# Antibody Fv substitutions against the toxin RelE

The target was RelE, an addiction module toxin from Silvanigrellales; the sequence used may represent just one domain.

Target sequence: MDRTFIVLDGFWEDWQRLKLGDSEINSLEIELMKNPTMGDIIQGSKGVRKTRWAVGNKGKSGGVRVFYLDITASKEIYLIAVISKNEKANLSKSEINILAKLVNQLKKED

Starting Fv: VH: DVQLQQSGAELVRPGASVKLSCKASGYTFTDYPIHWVKQTPVHGLEWIGAIITFSGITAYSQKFKGKATKTADKSSSTAYMELRSLTSEDSAVYYCTIATNSGDALDYWGQGTLVTVSS VL: DIVMTQSPKSMSMSVGERVTLSCKASENVGNYLSWYQQKPEQSPKLLIYGASTRYTGVPDRFTGSGSATDFTLTLSSVQAEDLADYYCGQANSLPYTFGAGTKLELK

This is the structural model for those sequences.
């Protein structure tokens, strides 16, 4: 199952802040390609999914929560946001809603 | 009580930059994005953009993408907006505001910061 | 961008009269429509969100209605303290956009 991944700048910046790099994001993308619906849909978010994802190596970050949008029709996955379990338990509804609107705006532009 | 306290009025010259602040209290700063809204008599209310205060992720109106830079400092519960290359068209009242309701409507507003750009 | 068109631009009313303000969106915004009141020298204050839900503390003489593209704000009996500018705004799509406002004046 193939998907094009669109990594938002904020996702990448947080990814790096969490001390994750290219090998880790490749692993995440492979897992999401295998099962784009592995994350639960966040109610009211216009399709944003949340999944817990364990870092494949034993880095200082533990597991993380990844927020993404799978557009099955266009075979695109937008990587929207990532947080560590130690920083914040979850994004708020307000945060998720603004991210979903940002993704929709980006889709209209391209 | 939820409160957004904005920095004071600014009188600046064309071509300069200004950095506006918005200090939040009465709620968990990282729970709600901070929105910025410009108000002028000519254009009325214009949404500039928002910052996810936890992560620093920003959304911008295309009109303001090269004009405004938004940041947030979690340790001081303060959001900032820097306006660069100021012209007379940037003279306005600038508000910070949050949305805490199910309609995503802007329910808490700062008092506004007047920016006047003059030669 | 979604254009929000408000009418009338202004009106003068007597205390106790019923007033209806119009807001039309250029695209379907669902129920992501809100109404704001702004008095001179003050920040906007949220009156209605979700097209028809009164915000906390808003008197029941304010009623929002409509959906999709056509919305109204009705004041059943205008009071002196209702002298203000009234704006609609949509939060369905970025950028958020506002109408140009309606000025309510008392005679």
């Amino acid at each position: 199952m193939d998907r094009t991944f669109i990594v938002l700048d904020g996702f990448w910046e947080d990814w790096q802040r969490l001390k994750l790099g290219d090998s880790e994001i490749n692993s995440l993308e492979i897992e999401l390609m295998k099962n784009p619906t592995m994350g639960d849909i966040i109610q009211g978010s216009k399709g944003v999914r949340k999944t817990r994802w364990a870092v494949g190596n034993k880095g200082k970050s533990g597991g993380v929560r990844v927020f993404y949008l799978d557009i099955t029709a266009s075979k695109e996955i937008y990587l929207i946001a990532v947080i560590s379990k130690n920083e914040k338990a979850n994004l708020s509804k307000s945060e998720i809603n603004i991210l979903a609107k940002l993704v929709n705006q980006l889709k209209k532009e391209d | 009580d939820v409160q957004l306290q904005q920095s004071g009025a600014e009188l600046v010259r064309p071509g300069a930059s200004v950095k506006l602040s918005c200090k939040a209290s009465g709620y968990t700063f990282t729970d709600y994005p901070i929105h910025w809204v410009k108000q002028t008599p000519v254009h009325g209310l214009e949404w500039i953009g928002a910052i996810i205060t936890f992560s620093g992720i920003t959304a911008y109106s295309q009109k303001f993408k090269g004009k405004a830079t938004k940041t947030a400092d979690k340790s001081s519960s303060t959001a900032y907006m820097e306006l660069r290359s100021l012209t007379s068209e940037d003279s306005a009242v600038y508000y910070c505001t949050i949305a805490t309701n199910s309609g995503d409507a802007l329910d808490y507003w700062g008092q506004g910061t007047l920016v006047t750009v003059s030669s | 961008d979604i254009v929000m068109t408000q009418s009338p631009k202004s009106m003068s009313m007597s205390v106790g009269e019923r007033v209806t303000l119009s807001c039309k969106a250029s695209e379907n915004v669902g129920n992501y429509l809100s109404w704001y009141q702004q008095k001179p020298e003050q920040s906007p204050k949220l009156l209605i969100y979700g097209a028809s839900t009164r915000y906390t503390g808003v008197p029941d003489r304010f009623t929002g209605s409509g959906s999709a593209t056509d919305f109204t704000l009705t004041l059943s009996s205008v009071q002196a303290e209702d002298l203000a500018d009234y704006y609609c705004g949509q939060a369905n799509s970025l950028p958020y956009t506002f109408g140009a406002g309606t000025k309510l004046e008392l005679k």

Numbering is sequential along each chain, with binder residues marked VH or VL and target residues unmarked. Every structure and effect described here was predicted by computation, not measured.

The site centred on a helix presenting hydrophobic I98, L99 and L102 beside polar S94, E95, N97 and K101, with a neighbouring loop and strands. In the starting Fv, CDR-H2 covered much of the hydrophobic surface, CDR-H1 lay near S94, and CDR-H3 and CDR-L3 met at K101. Each trial was compared with the template, the best design up to that point.

## Trial 1: VH F54R

VH F54 in CDR-H2 rested against I83, E87 and K88. Arginine left predicted affinity about the same and was not kept. It formed a salt bridge with E95 and a hydrogen bond to the N90 backbone, which may have offset the lost aromatic packing.

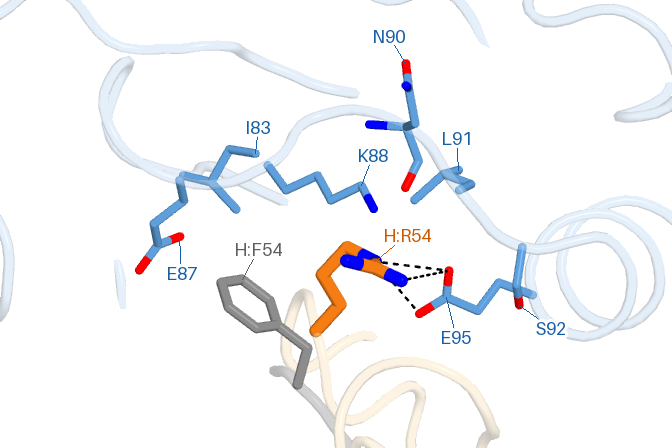
VH F54R near I83, K88, N90 and E95, with the old side chain gray, the new one orange and target residues blue. These views use one predicted model apiece and draw its polar contacts as dashes; a bond that most other predictions lack is treated as absent in the text.

## Trial 2: VL A91D

VL A91 in CDR-L3 hydrogen-bonded to K101 through its backbone. The calculation was essentially indifferent to aspartate, so the template stood. The bond persisted and a salt bridge to K101 appeared, its benefit perhaps cancelled by the cost of desolvating the charges.

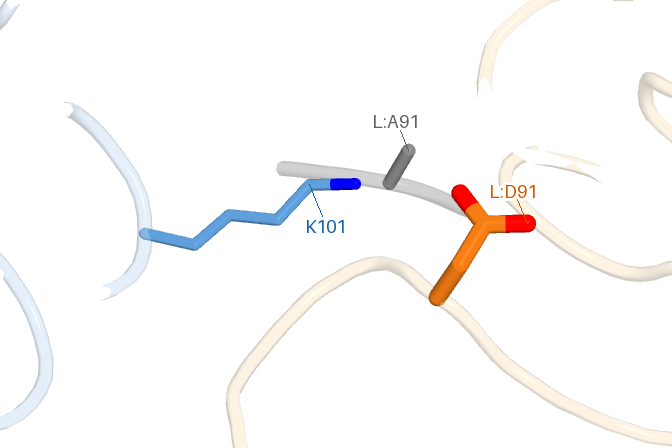
VL A91D beside K101.

## Trial 3: VL N92S

VL N92 in CDR-L3 only grazed K46 and K101. With serine, predicted affinity hardly moved, and asparagine stayed. Serine still brushed K101, suggesting a peripheral position where neither side chain contributed much.

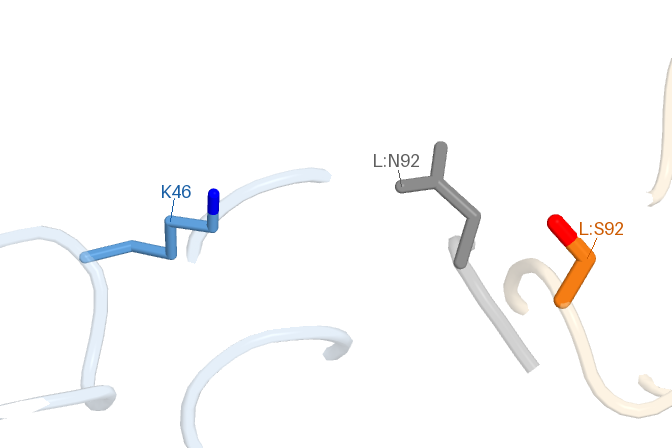
VL N92S near K46.

## Trial 4: VL Y96W

VL Y96 in CDR-L3 lay against K101 and hydrogen-bonded to it. The tryptophan variant was predicted to bind worse. Its ring met I98 instead, and VH D104 lost its bonds to N97 and K101. A larger ring without the hydroxyl probably disrupted the polar network around K101.

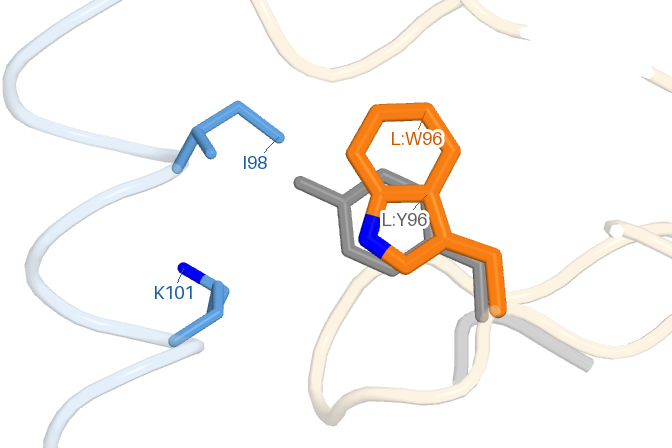
VL Y96W with I98 and K101.

## Trial 5: VH P33D

VH P33 in CDR-H1 sat against S94 and E95. Predicted affinity decreased with aspartate, which made only faint contact with the helix, while VH T30 and VH D31 lost their backbone hydrogen bonds to the target. Removing proline may have loosened the loop, and E95 may have repelled the carboxylate.

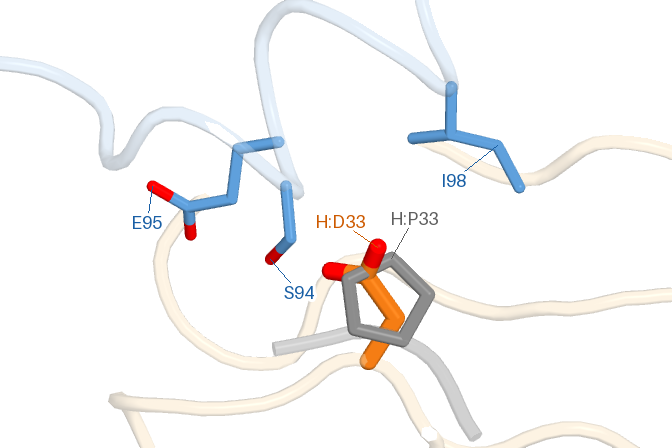
VH P33D facing S94, E95 and I98.

## Trial 6: VL S93P

VL S93 in CDR-L3 made marginal contact with K108. Proline increased predicted affinity, and this variant became the template. The proline had no stable target contact, but the pose shifted: VH A50 gained packing with I98, VH F54 with L91 and VH I57 with I80, while CDR-H1 gave up contacts to S92 and S94. Proline restricts the backbone, so it plausibly acted through loop shape.

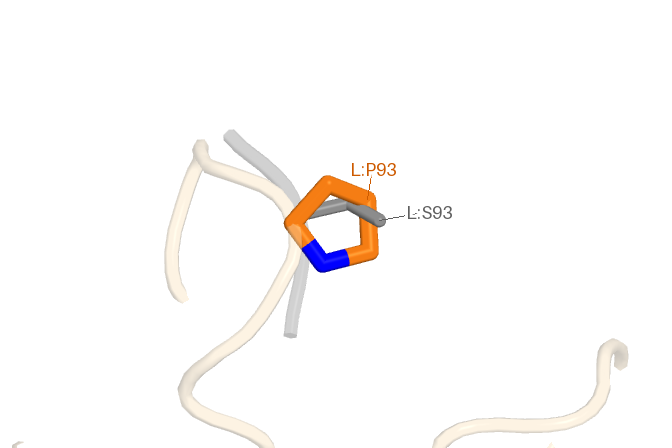
VL S93P, with the old binder laid onto the new pose and no target residue close enough to draw.

## Trial 7: VH I52V + VL L94N

VH I52 in CDR-H2 contacted E95 and I98, and VL L94 in CDR-L3 contacted I98 and K101. The pair of substitutions was disfavored by the calculation. Valine kept both partners, whereas asparagine hydrogen-bonded to K101 but left I98, and VH F54 lost L91. Reduced hydrophobic coverage was a likely cause, though neither substitution was isolated.

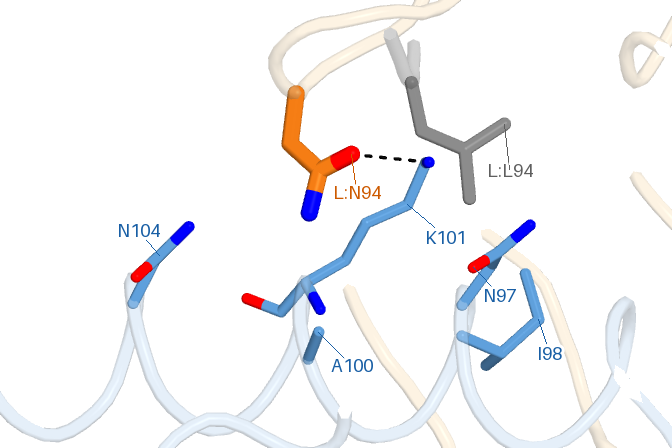
VL L94N near N97, I98 and K101.

## Trial 8: VH I57Y

VH I57 in CDR-H2 nestled among I80, A81 and L99. Predicted affinity was lower with tyrosine. It hydrogen-bonded to the backbones of G10, F11 and I80, but the pose moved, separating VH A50 from I98, VH F54 from L91 and VH A59 from K101. The new bonds apparently did not repay that packing.

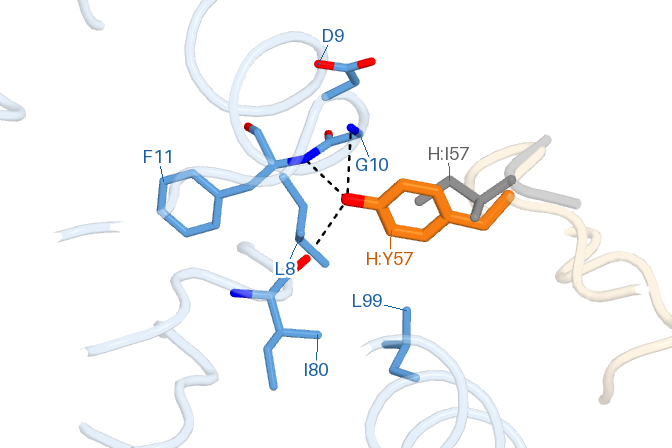
VH I57Y near G10, F11, I80 and L99, with the old binder laid onto the new pose.

## Trial 9: VH I57H + VL L94P

VH I57 touched I80, A81 and L99, while VL L94 covered I98 and K101. Replacing both sharply decreased predicted affinity. Histidine met I80 and L102, and proline met N97 in place of leucine's partners. Losing two aliphatic contacts with the hydrophobic surface probably mattered, but their shares could not be separated.

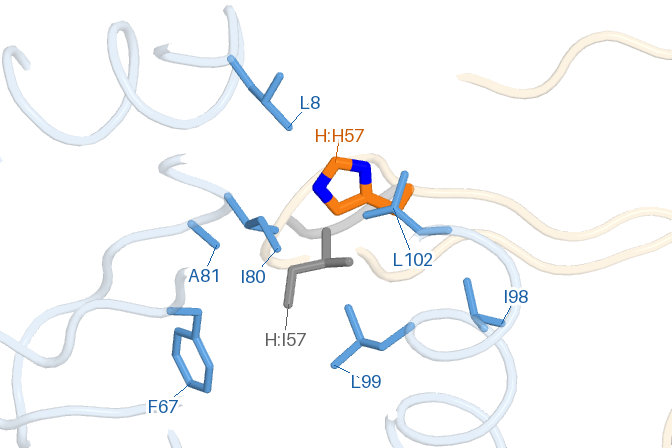
VH I57H among I80, A81, L99 and L102.

## Trial 10: VH P33Y

In the template, VH P33 now lay against E95 and I98. Tyrosine was strongly disfavored by the calculation. No reliable pose emerged, so its contacts could not be read. Together with the aspartate result, this suggested a need for proline's compact, rigid ring.

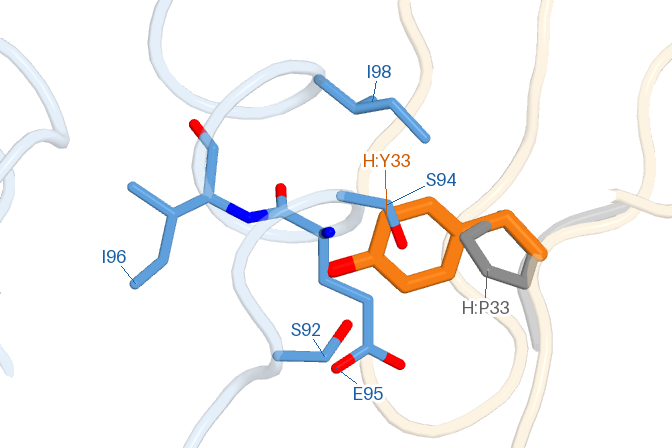
VH P33Y laid onto the earlier pose, near S94, E95 and I98.

## Trial 11: VL P95K

VL P95 in CDR-L3 only skimmed K101. The lysine variant was predicted to bind far worse and could not be placed with confidence. So slight a contact did not explain the loss; proline may have maintained the loop's turn, or lysine may have been repelled by K101.

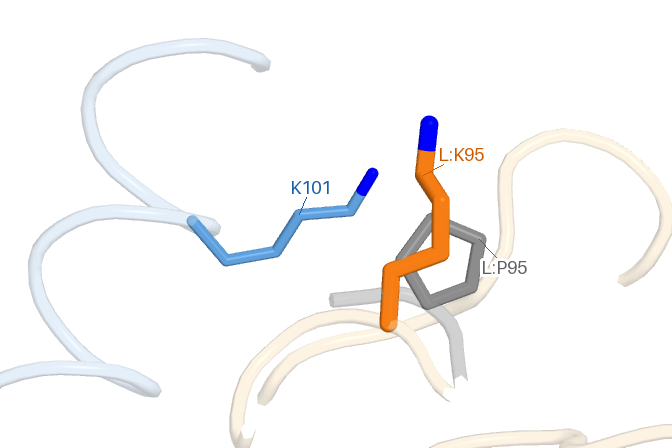
VL P95K laid onto the earlier pose, beside K101.

## Trial 12: VH I52Y

VH I52 fitted against E95 and I98 on the helix. With tyrosine, predicted affinity was much lower. The pose was too uncertain to assign contacts, but the ring may have been too bulky for this central position.

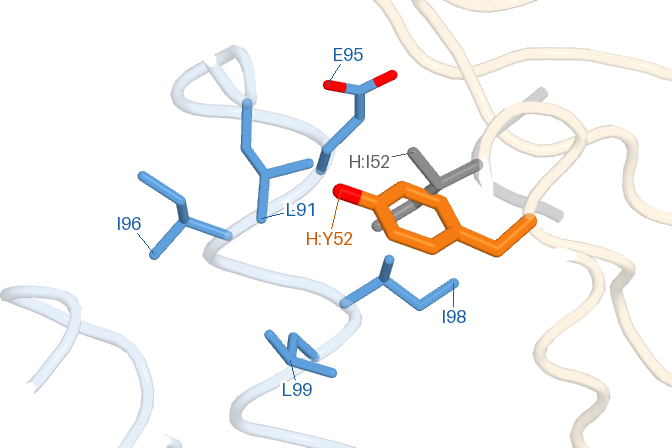
VH I52Y near L91, E95, I98 and L99.

## Trial 13: VH S102D + VH D104E

In CDR-H3, VH S102 had no persistent target contact, and VH D104 scarcely reached S94 and N97. Predicted affinity was higher with the two substitutions, and both entered the template. Glutamate lay against S94 and hydrogen-bonded to it, while VH D102 stayed unengaged. Glutamate's extra reach was a plausible explanation, although neither change was tested alone.

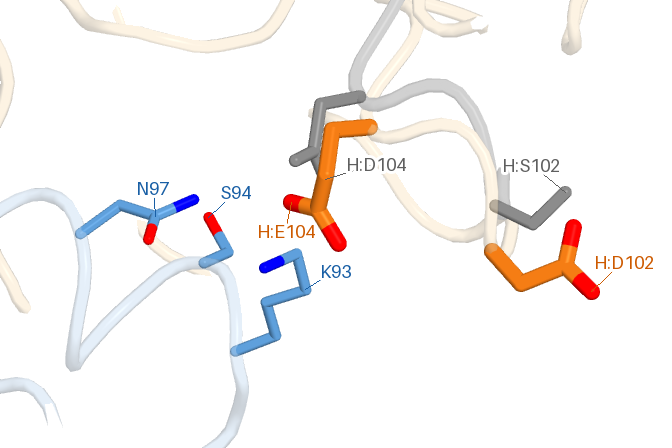
VH S102D + VH D104E with K93, S94 and N97.

## Trial 14: VH I52V + VL Y32E

VH I52 now contacted E95, I98 and L99, and VL Y32 in CDR-L1 leaned on K93. This combination greatly decreased predicted affinity. In a shifted pose, VL E32 formed salt bridges with K46 and K101, valine retained only L99, and VH E104 traded S94 for N97. The new charge pairs may have drawn the Fv away from better packing, though the smaller valine could also have contributed.

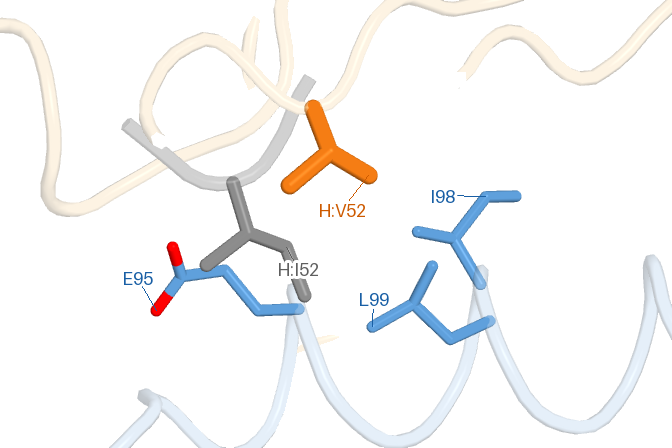
VH I52V beside E95, I98 and L99.

## Trial 15: VH A105G + VL A91S

Neither VH A105 in CDR-H3 nor VL A91 consistently touched the target in this template. The double variant was predicted to bind much worse. Neither replacement engaged the target, so contacts offered no explanation; altered loop flexibility or packing between VH and VL was possible.

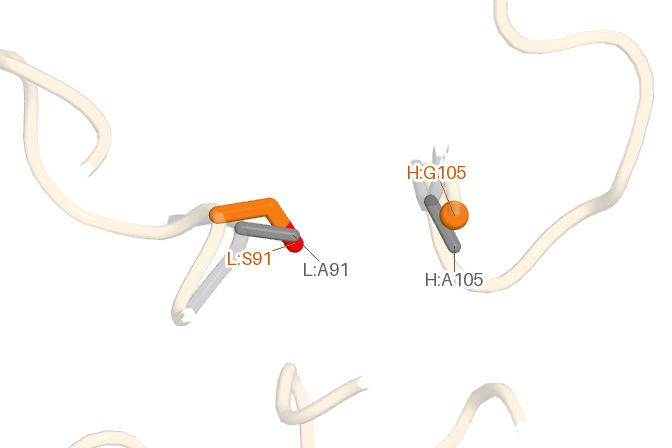
VH A105G + VL A91S, with the old binder laid onto the new pose and no target residue within drawing range.

## Trial 16: VL P93S

VL P93 had no lasting contact with the target. Restoring serine was heavily disfavored by the calculation, so proline stayed. Serine also lacked a stable contact, but the pose shifted, parting VH A50 from I98, VH A59 from K101 and VH K74 from E87 despite new hydrogen bonds elsewhere. This supported an indirect, structural role for proline.

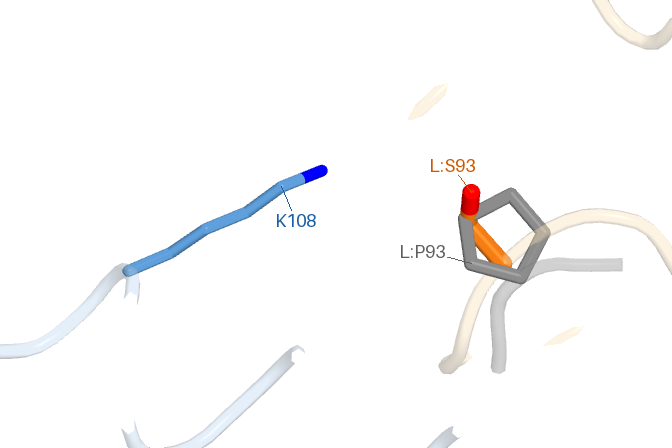
VL P93S near K108, with the old binder laid onto the new pose.

## The resulting design and the target's preferences

Best design: VH: DVQLQQSGAELVRPGASVKLSCKASGYTFTDYPIHWVKQTPVHGLEWIGAIITFSGITAYSQKFKGKATKTADKSSSTAYMELRSLTSEDSAVYYCTIATNDGEALDYWGQGTLVTVSS VL: DIVMTQSPKSMSMSVGERVTLSCKASENVGNYLSWYQQKPEQSPKLLIYGASTRYTGVPDRFTGSGSATDFTLTLSSVQAEDLADYYCGQANPLPYTFGAGTKLELK

It carried VL S93P + VH S102D + VH D104E and was predicted to bind far better than the starting Fv, with moderate confidence in the modelled interface.

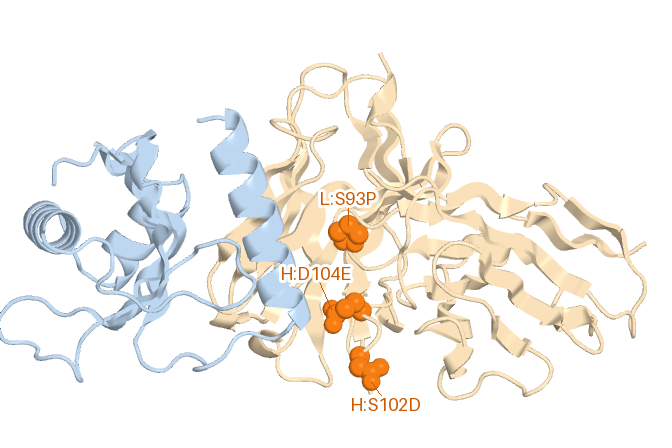
The final complex, with the target pale blue, the binder pale orange and side chains differing from the start as orange spheres.

The predictions favored compact hydrophobic side chains around I98 and L99: VH P33, VH A50, VH I52, VH I57 and VL L94. Aromatics served at the flanks, with VH F54 against I83, K88 and L91, and VL Y32 against K93, although arginine was tolerated at VH 54 in the starting Fv. Polar contacts ringed this core, including VH E104 to S94, CDR-H1 backbone bonds to K88, and framework salt bridges from VH K65 to E109 and VH K74 to E87.

The calculation also favored prolines at VL 93 and VL 95, probably for loop shape. It disfavored tyrosine at VH 33, VH 52 or VH 57, aspartate at VH 33, tryptophan at VL 96, and VH A105G + VL A91S. Added hydrogen bonds or salt bridges brought no predicted gain when they came at the expense of hydrophobic packing on the helix.